Interviewer: What surface does this nanobody cover?

Designer: A patch of helices, strands and loops, mixing hydrophobic and charged side chains, on an oxidoreductase molybdopterin-binding domain-containing protein from Planctomycetaceae. All structures and binding effects here are computed and would need experimental confirmation.

Interviewer: The target is: MMTKLEITWKNYDSKILDHNQLTQLPADFHISDISKMISGRQGSGLKFRRLLESLKPDGTAIEKISLQASHDKFEKSIQWQLIPEEAVLVYEINGEEIPVEQGGPCRLYVPGTVVCGLAELDNCVNVKHLDRIDVELATV

The starting nanobody is: QVQLVETGGGLVQPGGSLRLSCTASGFPLSLFHVTWYRQAPGKQRELVAVINSFNGSTNYTDSVRGRFTISRDNTKNMVYLQMNSLKPEDTAVYYCNVGFSDSWGQGTQVTVSS

A model of the two together, with the target as the first chain:
Amino acid sequence: MMTKLEITWKNYDSKILDHNQLTQLPADFHISDISKMISGRQGSGLKFRRLLESLKPDGTAIEKISLQASHDKFEKSIQWQLIPEEAVLVYEINGEEIPVEQGGPCRLYVPGTVVCGLAELDNCVNVKHLDRIDVELATV
Amino acid sequence: QVQLVETGGGLVQPGGSLRLSCTASGFPLSLFHVTWYRQAPGKQRELVAVINSFNGSTNYTDSVRGRFTISRDNTKNMVYLQMNSLKPEDTAVYYCNVGFSDSWGQGTQVTVSS
């Protein structure tokens, strides 16, 4: 079974991407060397904001997202404008799908955050076992 | 690494028709809004047509509306641009694009002889 990430949009059909599809997205979505962002870790990721902005319904704006790890029943909601351009959706470590014991299927990494619980944007957004993102769209 | 492949260009007389095709390997084009752009020599790349990823609605730049039709066949993982009533002004390299990305294929040349 390939790793799957589900992205939901209120009042729109969900989009599901497996590991193979994530690796095959256009080149400008990818960061091929995350070691400079996640010290000493080889792997690949997607520019998180670019990914969600390209998948959203046309003519909409993202207001808020809920990052979910079904494995741990974890949920973290955050305002979209707080997610920096440097945020990375990590889909691969050491050239392979991320196994569950290493935080698969995906991991979100936002560099430079403070300890979880101390700010609206803090390292609680660095979700391991990320498999679902619920997107709240703003009224335009 | 993804490659979008544009085909179907060629030389055609004014008033003629061509059908361009766009495909990708490795992911369904249905995940993304798909856009046709064109670039004539010495001009900036311009949007021609878009097809929505959620409901399949379409939109066109004014100069091609009524003459060009963008469509999608998800079973073949293809997006098409049917170009009718071609004019010399339609001469350009045509590109397809997914999700308004900065990644571009080689394009396909359309030449409408005067």

Numbering runs sequentially along each chain, not by an antibody scheme. Each step swaps binder residues in the parent, the best design so far.

First come S30→Y and H33→Y in CDR1. S30 has no steady contact; H33 rests against target P57 and D58 and hydrogen-bonds to the K56 and D58 backbone. Gain or loss?

Designer: A predicted loss, so the parent stays. No reliable bound structure emerges to explain it.

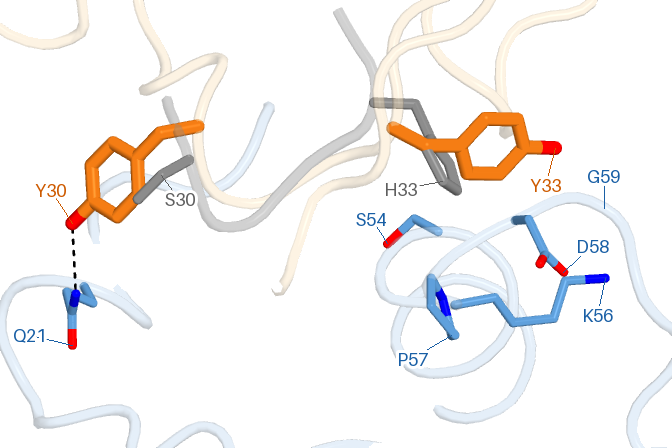
H33→Y and S30→Y near target Q21, P57 and D58, with old side chains gray, new ones orange and target residues blue. These views use one predicted model apiece and draw its polar contacts as dashes; the text follows the consensus of the predictions, so the two can differ.

Interviewer: Next, H33→Y joins V50→K and S53→P in CDR2 and G99→R in CDR3. V50 has no steady contact, S53 hydrogen-bonds to target K15, and G99 grazes target S54. A weaker binder?

Designer: Stronger, by prediction, and all four carry forward. The binder shifts position. Y33 lies against target P57 and D58, bonding to the latter's backbone, and P53 bonds to target K15 through its own backbone. K50 and R99 form salt bridges with target D58, while R99 also hydrogen-bonds to the backbone of target E53, S54 and K56. Positive charge probably suits this cluster of acid and backbone oxygens, though no swap is isolated.

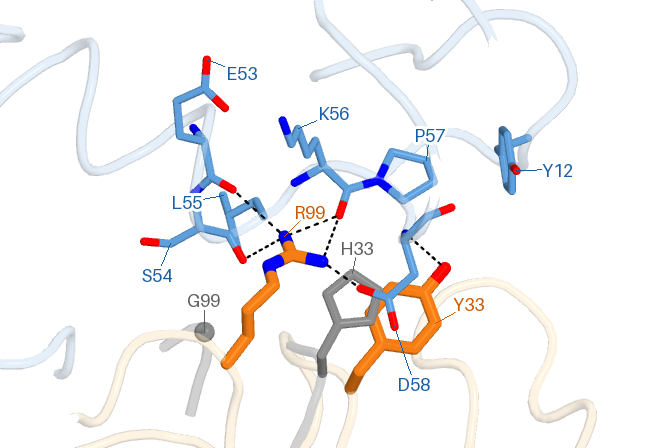
H33→Y and G99→R beside target E53 through D58.

Interviewer: With S30→F and Y33→H, we replace a serine brushing target K15 and that new tyrosine. Is binding diminished?

Designer: Yes, greatly, in the model. F30 only skims target K15 and Q21, and H33 keeps the tyrosine's partners, so the contacts leave the drop unexplained.

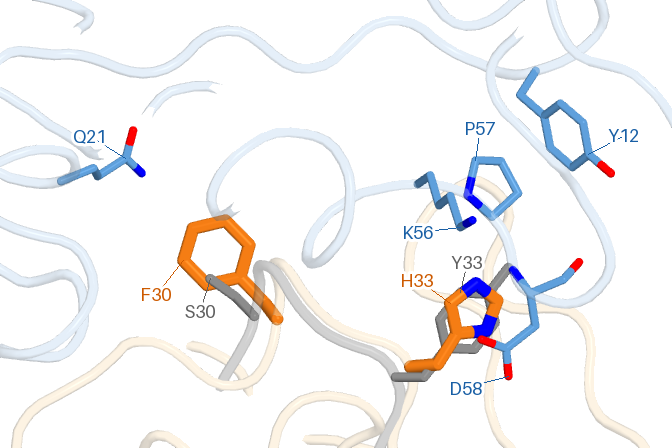
Y33→H and S30→F near target Q21, P57 and D58.

Interviewer: F54→L changes a CDR2 ring nestled among target W9, Y12, K15, K56 and P57; R99→W changes the arginine bridging to target D58. Does this bind more poorly?

Designer: Much more poorly, the prediction says, with no dependable placement. Losing aromatic packing, positive charge or both could be responsible.

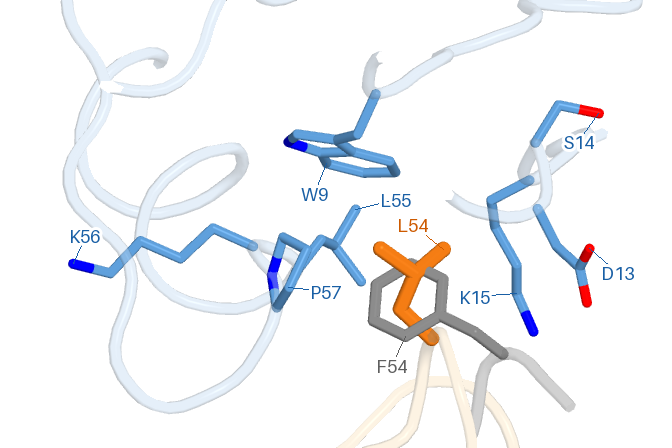
F54→L among target W9, K15, K56 and P57.

Interviewer: Y33→H and R99→P both alter partners of target D58. Gain or loss?

Designer: A large computed loss. H33 retains the contacts, but P99 merely grazes target S54. Proline cannot supply arginine's charge or hydrogen-bond donors, a likely cost.

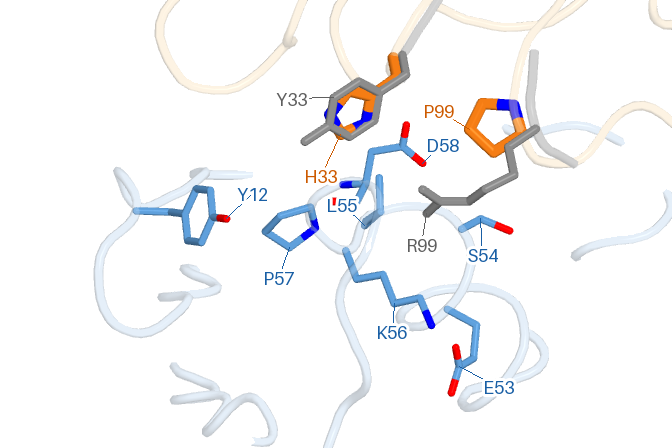
Y33→H and R99→P beside target E53 through D58.

Interviewer: Take S30→Y and V34→A in CDR1. S30 brushes target K15, and V34 has no steady contact. Is the binder weaker?

Designer: Stronger, as modelled, and this becomes the parent. Y30 hydrogen-bonds to target Q21, plausibly because tyrosine carries its hydroxyl farther than serine. A34 makes no steady contact but could help indirectly.

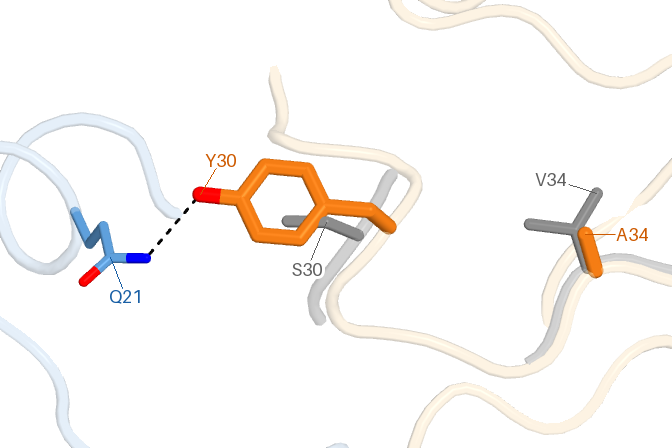
S30→Y and V34→A with target Q21.

Interviewer: Y30→S and Y33→F replace the tyrosines bonding to target Q21 and D58. Is binding diminished?

Designer: Yes, sharply, by prediction. Both hydrogen bonds vanish, although F33 still lies against target P57 and D58. That suggests well-placed hydroxyls matter, but other contacts change too.

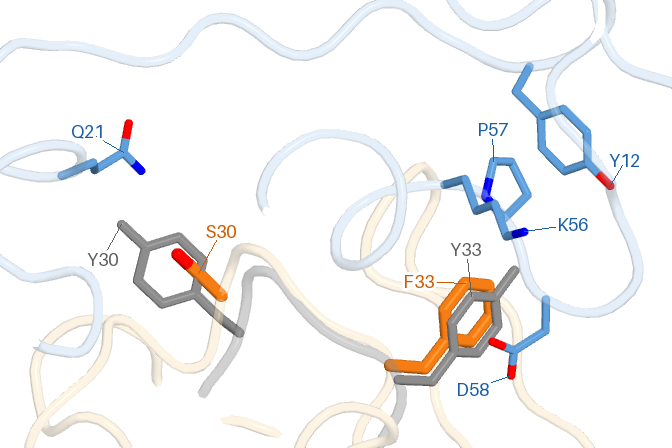
Y33→F and Y30→S near target Q21, P57 and D58.

Interviewer: Now P53→L and F100→V. P53's backbone bonds to target K15; F100, in CDR3, covers target P26 and F29, its backbone bonding to target R50. Poorer binding than the parent?

Designer: Far poorer is expected, and no convincing complex forms. Valine may cover too little surface, or CDR2 may need proline's rigidity.

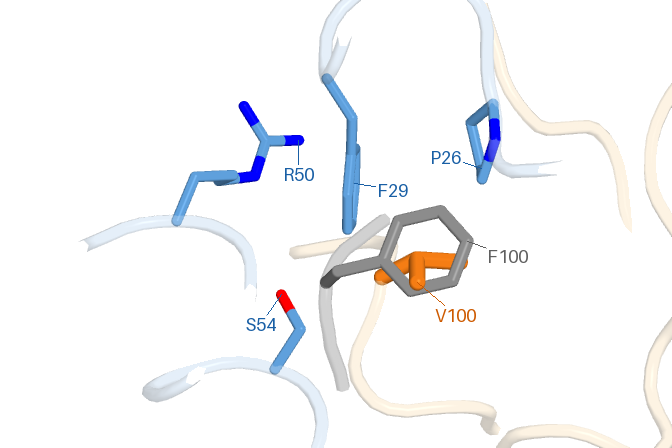
F100→V near target P26, F29 and R50.

Interviewer: Y33→Q, A34→T, P53→S and R99→E change two partners of target D58, one of target K15, and the noncontacting alanine. Gain or loss?

Designer: A large predicted loss. Q33 bonds to target D58 but leaves P57, S53 bonds to target K15, and T34 stays uninvolved. E99 loses arginine's bonds and probably repels target D58.

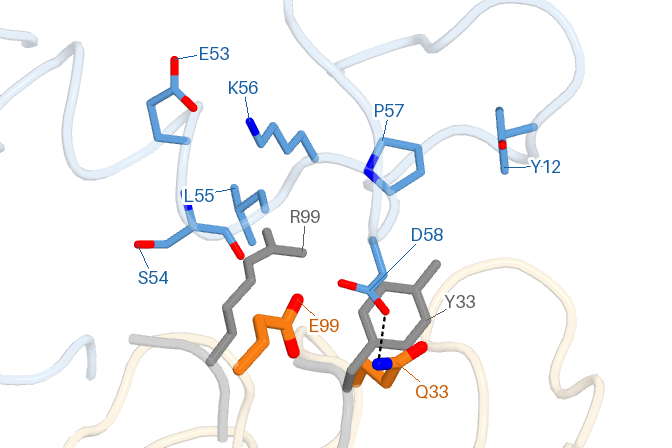
R99→E and Y33→Q beside target E53 through D58.

Interviewer: Consider G26→S, F27→L, P53→T and R99→K. In CDR1, G26 skims target Q24 through P26 and F27 leans on target P26; the other two hold target K15 and the D58 region. A weaker binder?

Designer: Much weaker in the model, with no trustworthy placement. Keeping a positive charge at binder position 99 is insufficient in this combination, though any of the swaps could be at fault.

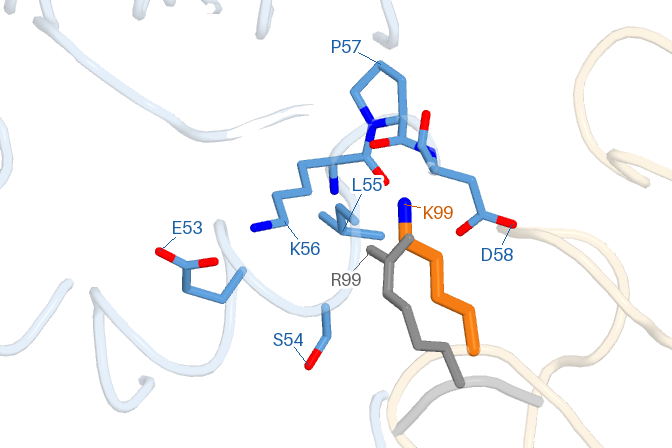
R99→K, overlaid on the parent's pose, beside target E53 through D58.

Interviewer: Next are Y30→W, F32→L, F54→W and R99→E. F32, in CDR1, sits against target L25, F29, S54 and L55; the others engage target Q21, the W9 patch and the D58 region. Is binding diminished?

Designer: Severely, by prediction. Without a reliable structure, I can only suspect mismatched shapes and the reversed charge.

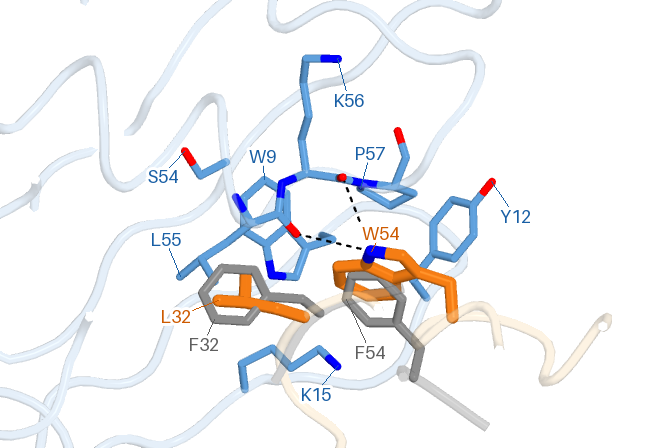
F54→W and F32→L near target W9, Y12, S54 and L55.

Interviewer: Y33→H and R99→N revisit the pair holding target D58. Does this bind more poorly?

Designer: Far more poorly, as computed. H33 preserves its contacts, while N99 bonds only to the backbone of target S54. Short, neutral asparagine seems unable to reproduce arginine's network.

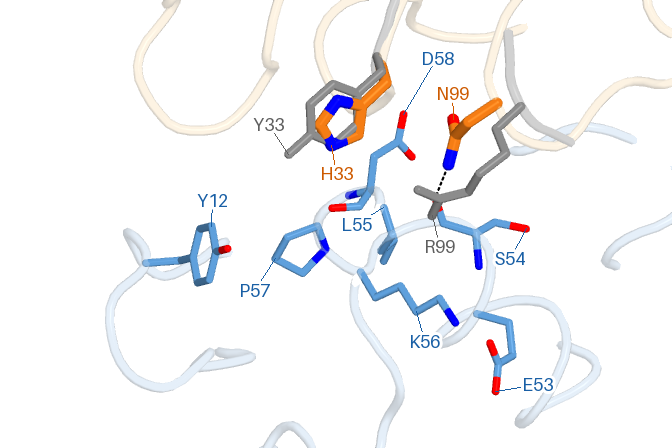
R99→N and Y33→H beside target E53 through D58.

Interviewer: Y30→N replaces the partner of target Q21, and N55→L a CDR2 residue grazing target D13. Gain or loss?

Designer: A large modelled loss. L55 settles against target D13, but N30 loses the bond to target Q21. Asparagine may lack reach, and leucine may suit an acidic neighbour poorly.

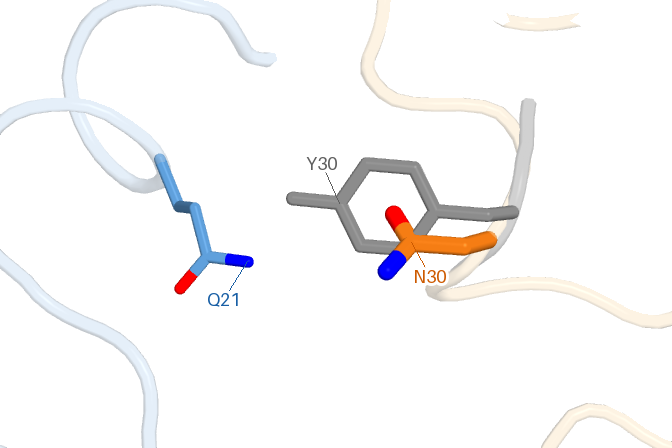
Y30→N with target Q21.

Interviewer: What about Y33→H with R99→E, where both old residues grip target D58? A weaker binder?

Designer: Yes, predicted to be much weaker, with no settled placement. Repulsion between E99 and target D58 is again plausible.

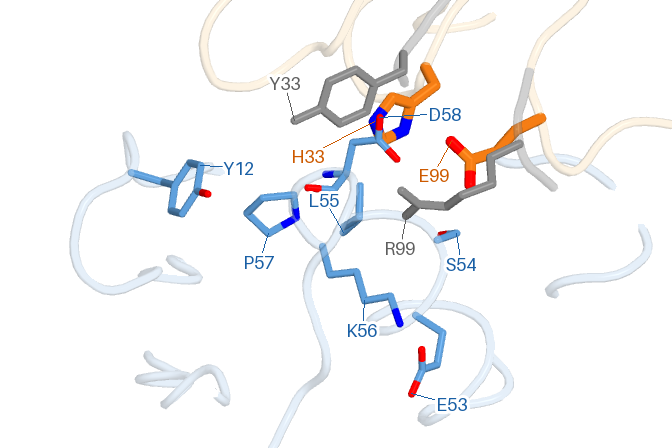
R99→E and Y33→H beside target E53 through D58.

Interviewer: F32→Y and Y33→N alter the rings on the target's L25 patch and P57. Is binding diminished?

Designer: Heavily, in the prediction, and no credible complex appears. Burying a hydroxyl among hydrophobic residues may be costly, as may losing the neighbouring ring.

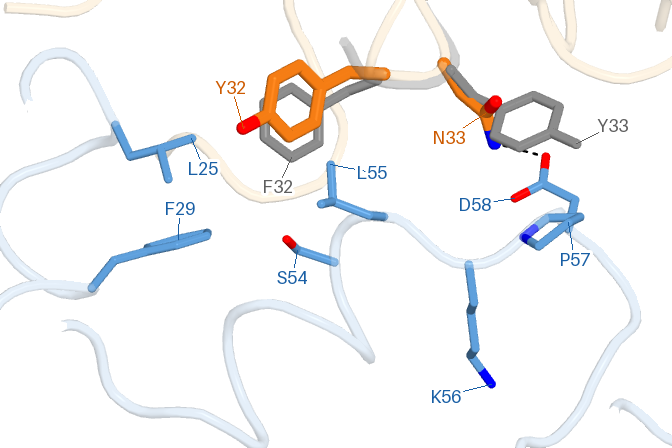
F32→Y and Y33→N near target L25, F29, P57 and D58.

Interviewer: P28→T changes a CDR1 proline resting on target Q24, and R99→N the arginine bridging to target D58. Poorer binding?

Designer: Yes, poorer by computation. T28 gains hydrogen bonds to target Q24, but N99 holds only the target's S54 backbone. The lost arginine network probably outweighs the additions.

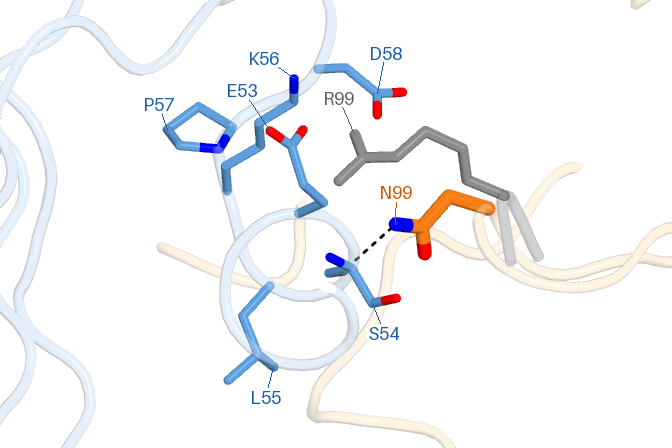
R99→N beside target E53 through D58.

Interviewer: P28→L changes that same proline on target Q24, and D102→E a CDR3 residue without steady contact. Gain or loss?

Designer: A predicted gain, and both are kept. L28 lies against target Q21 and Q24 and bonds backbone to backbone with Q24, while F32 adds contact with target P26. Leucine offers more surface and the backbone NH that proline lacks, which may help. Threonine made such a backbone bond in a losing variant, however, and E102, though still without steady contact, could contribute.

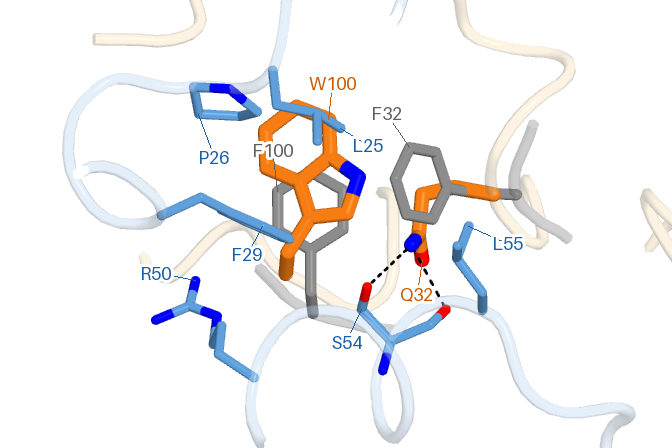
Interviewer: Which design comes out best?

Wait.

QVQLVETGGGLVQPGGSLRLSCTASGFLLYLFYATWYRQAPGKQRELVAKINPFNGSTNYTDSVRGRFTISRDNTKNMVYLQMNSLKPEDTAVYYCNVRFSESWGQGTQVTVSS

I need to correct the order: the passage from "P28→L changes" onward is superseded, and the step with F32→Q and F100→W belongs before it. F32 sits against target L25, F29, S54 and L55, and F100 covers target P26 and F29. That pair of swaps is predicted to bind far more weakly, with no reliable placement, perhaps because glutamine is too polar or tryptophan too bulky. P28→L and D102→E then follow as described.

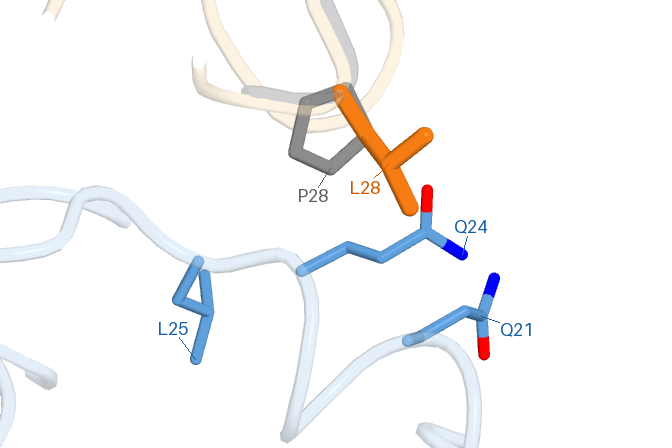
P28→L near target Q21, Q24 and L25.

Designer: The best design carries P28→L, S30→Y, H33→Y, V34→A, V50→K, S53→P, G99→R and D102→E. It is predicted to bind far better than the start, with a confidently modelled interface.

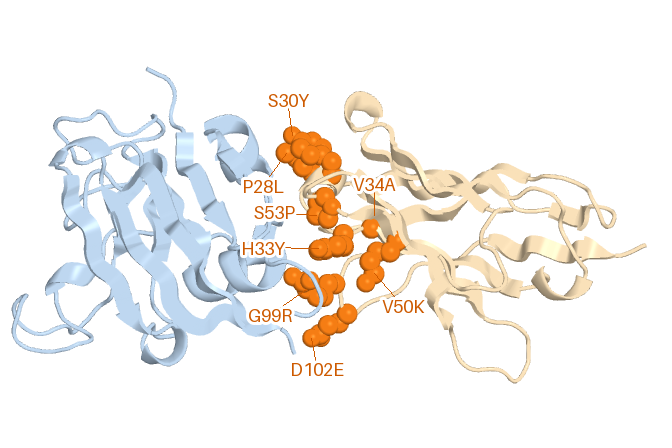
The final complex, with the target pale blue, the binder pale orange and changed side chains as orange spheres.

Interviewer: What does this target want from a binder?

Designer: The predictions favor phenylalanines at binder positions 32, 54 and 100 for the hydrophobic patches. Around target D58 they favor binder K50, Y33 and R99, combining positive charge, ring packing and hydrogen bonds to the backbone. Binder Y30 and L28 suit target Q21 and Q24, and binder P53 presents its backbone to target K15. They disfavor replacing that arginine, shortening the tyrosines, or making the phenylalanines smaller, larger or more polar. Because swaps always come in groups, each preference remains an inference.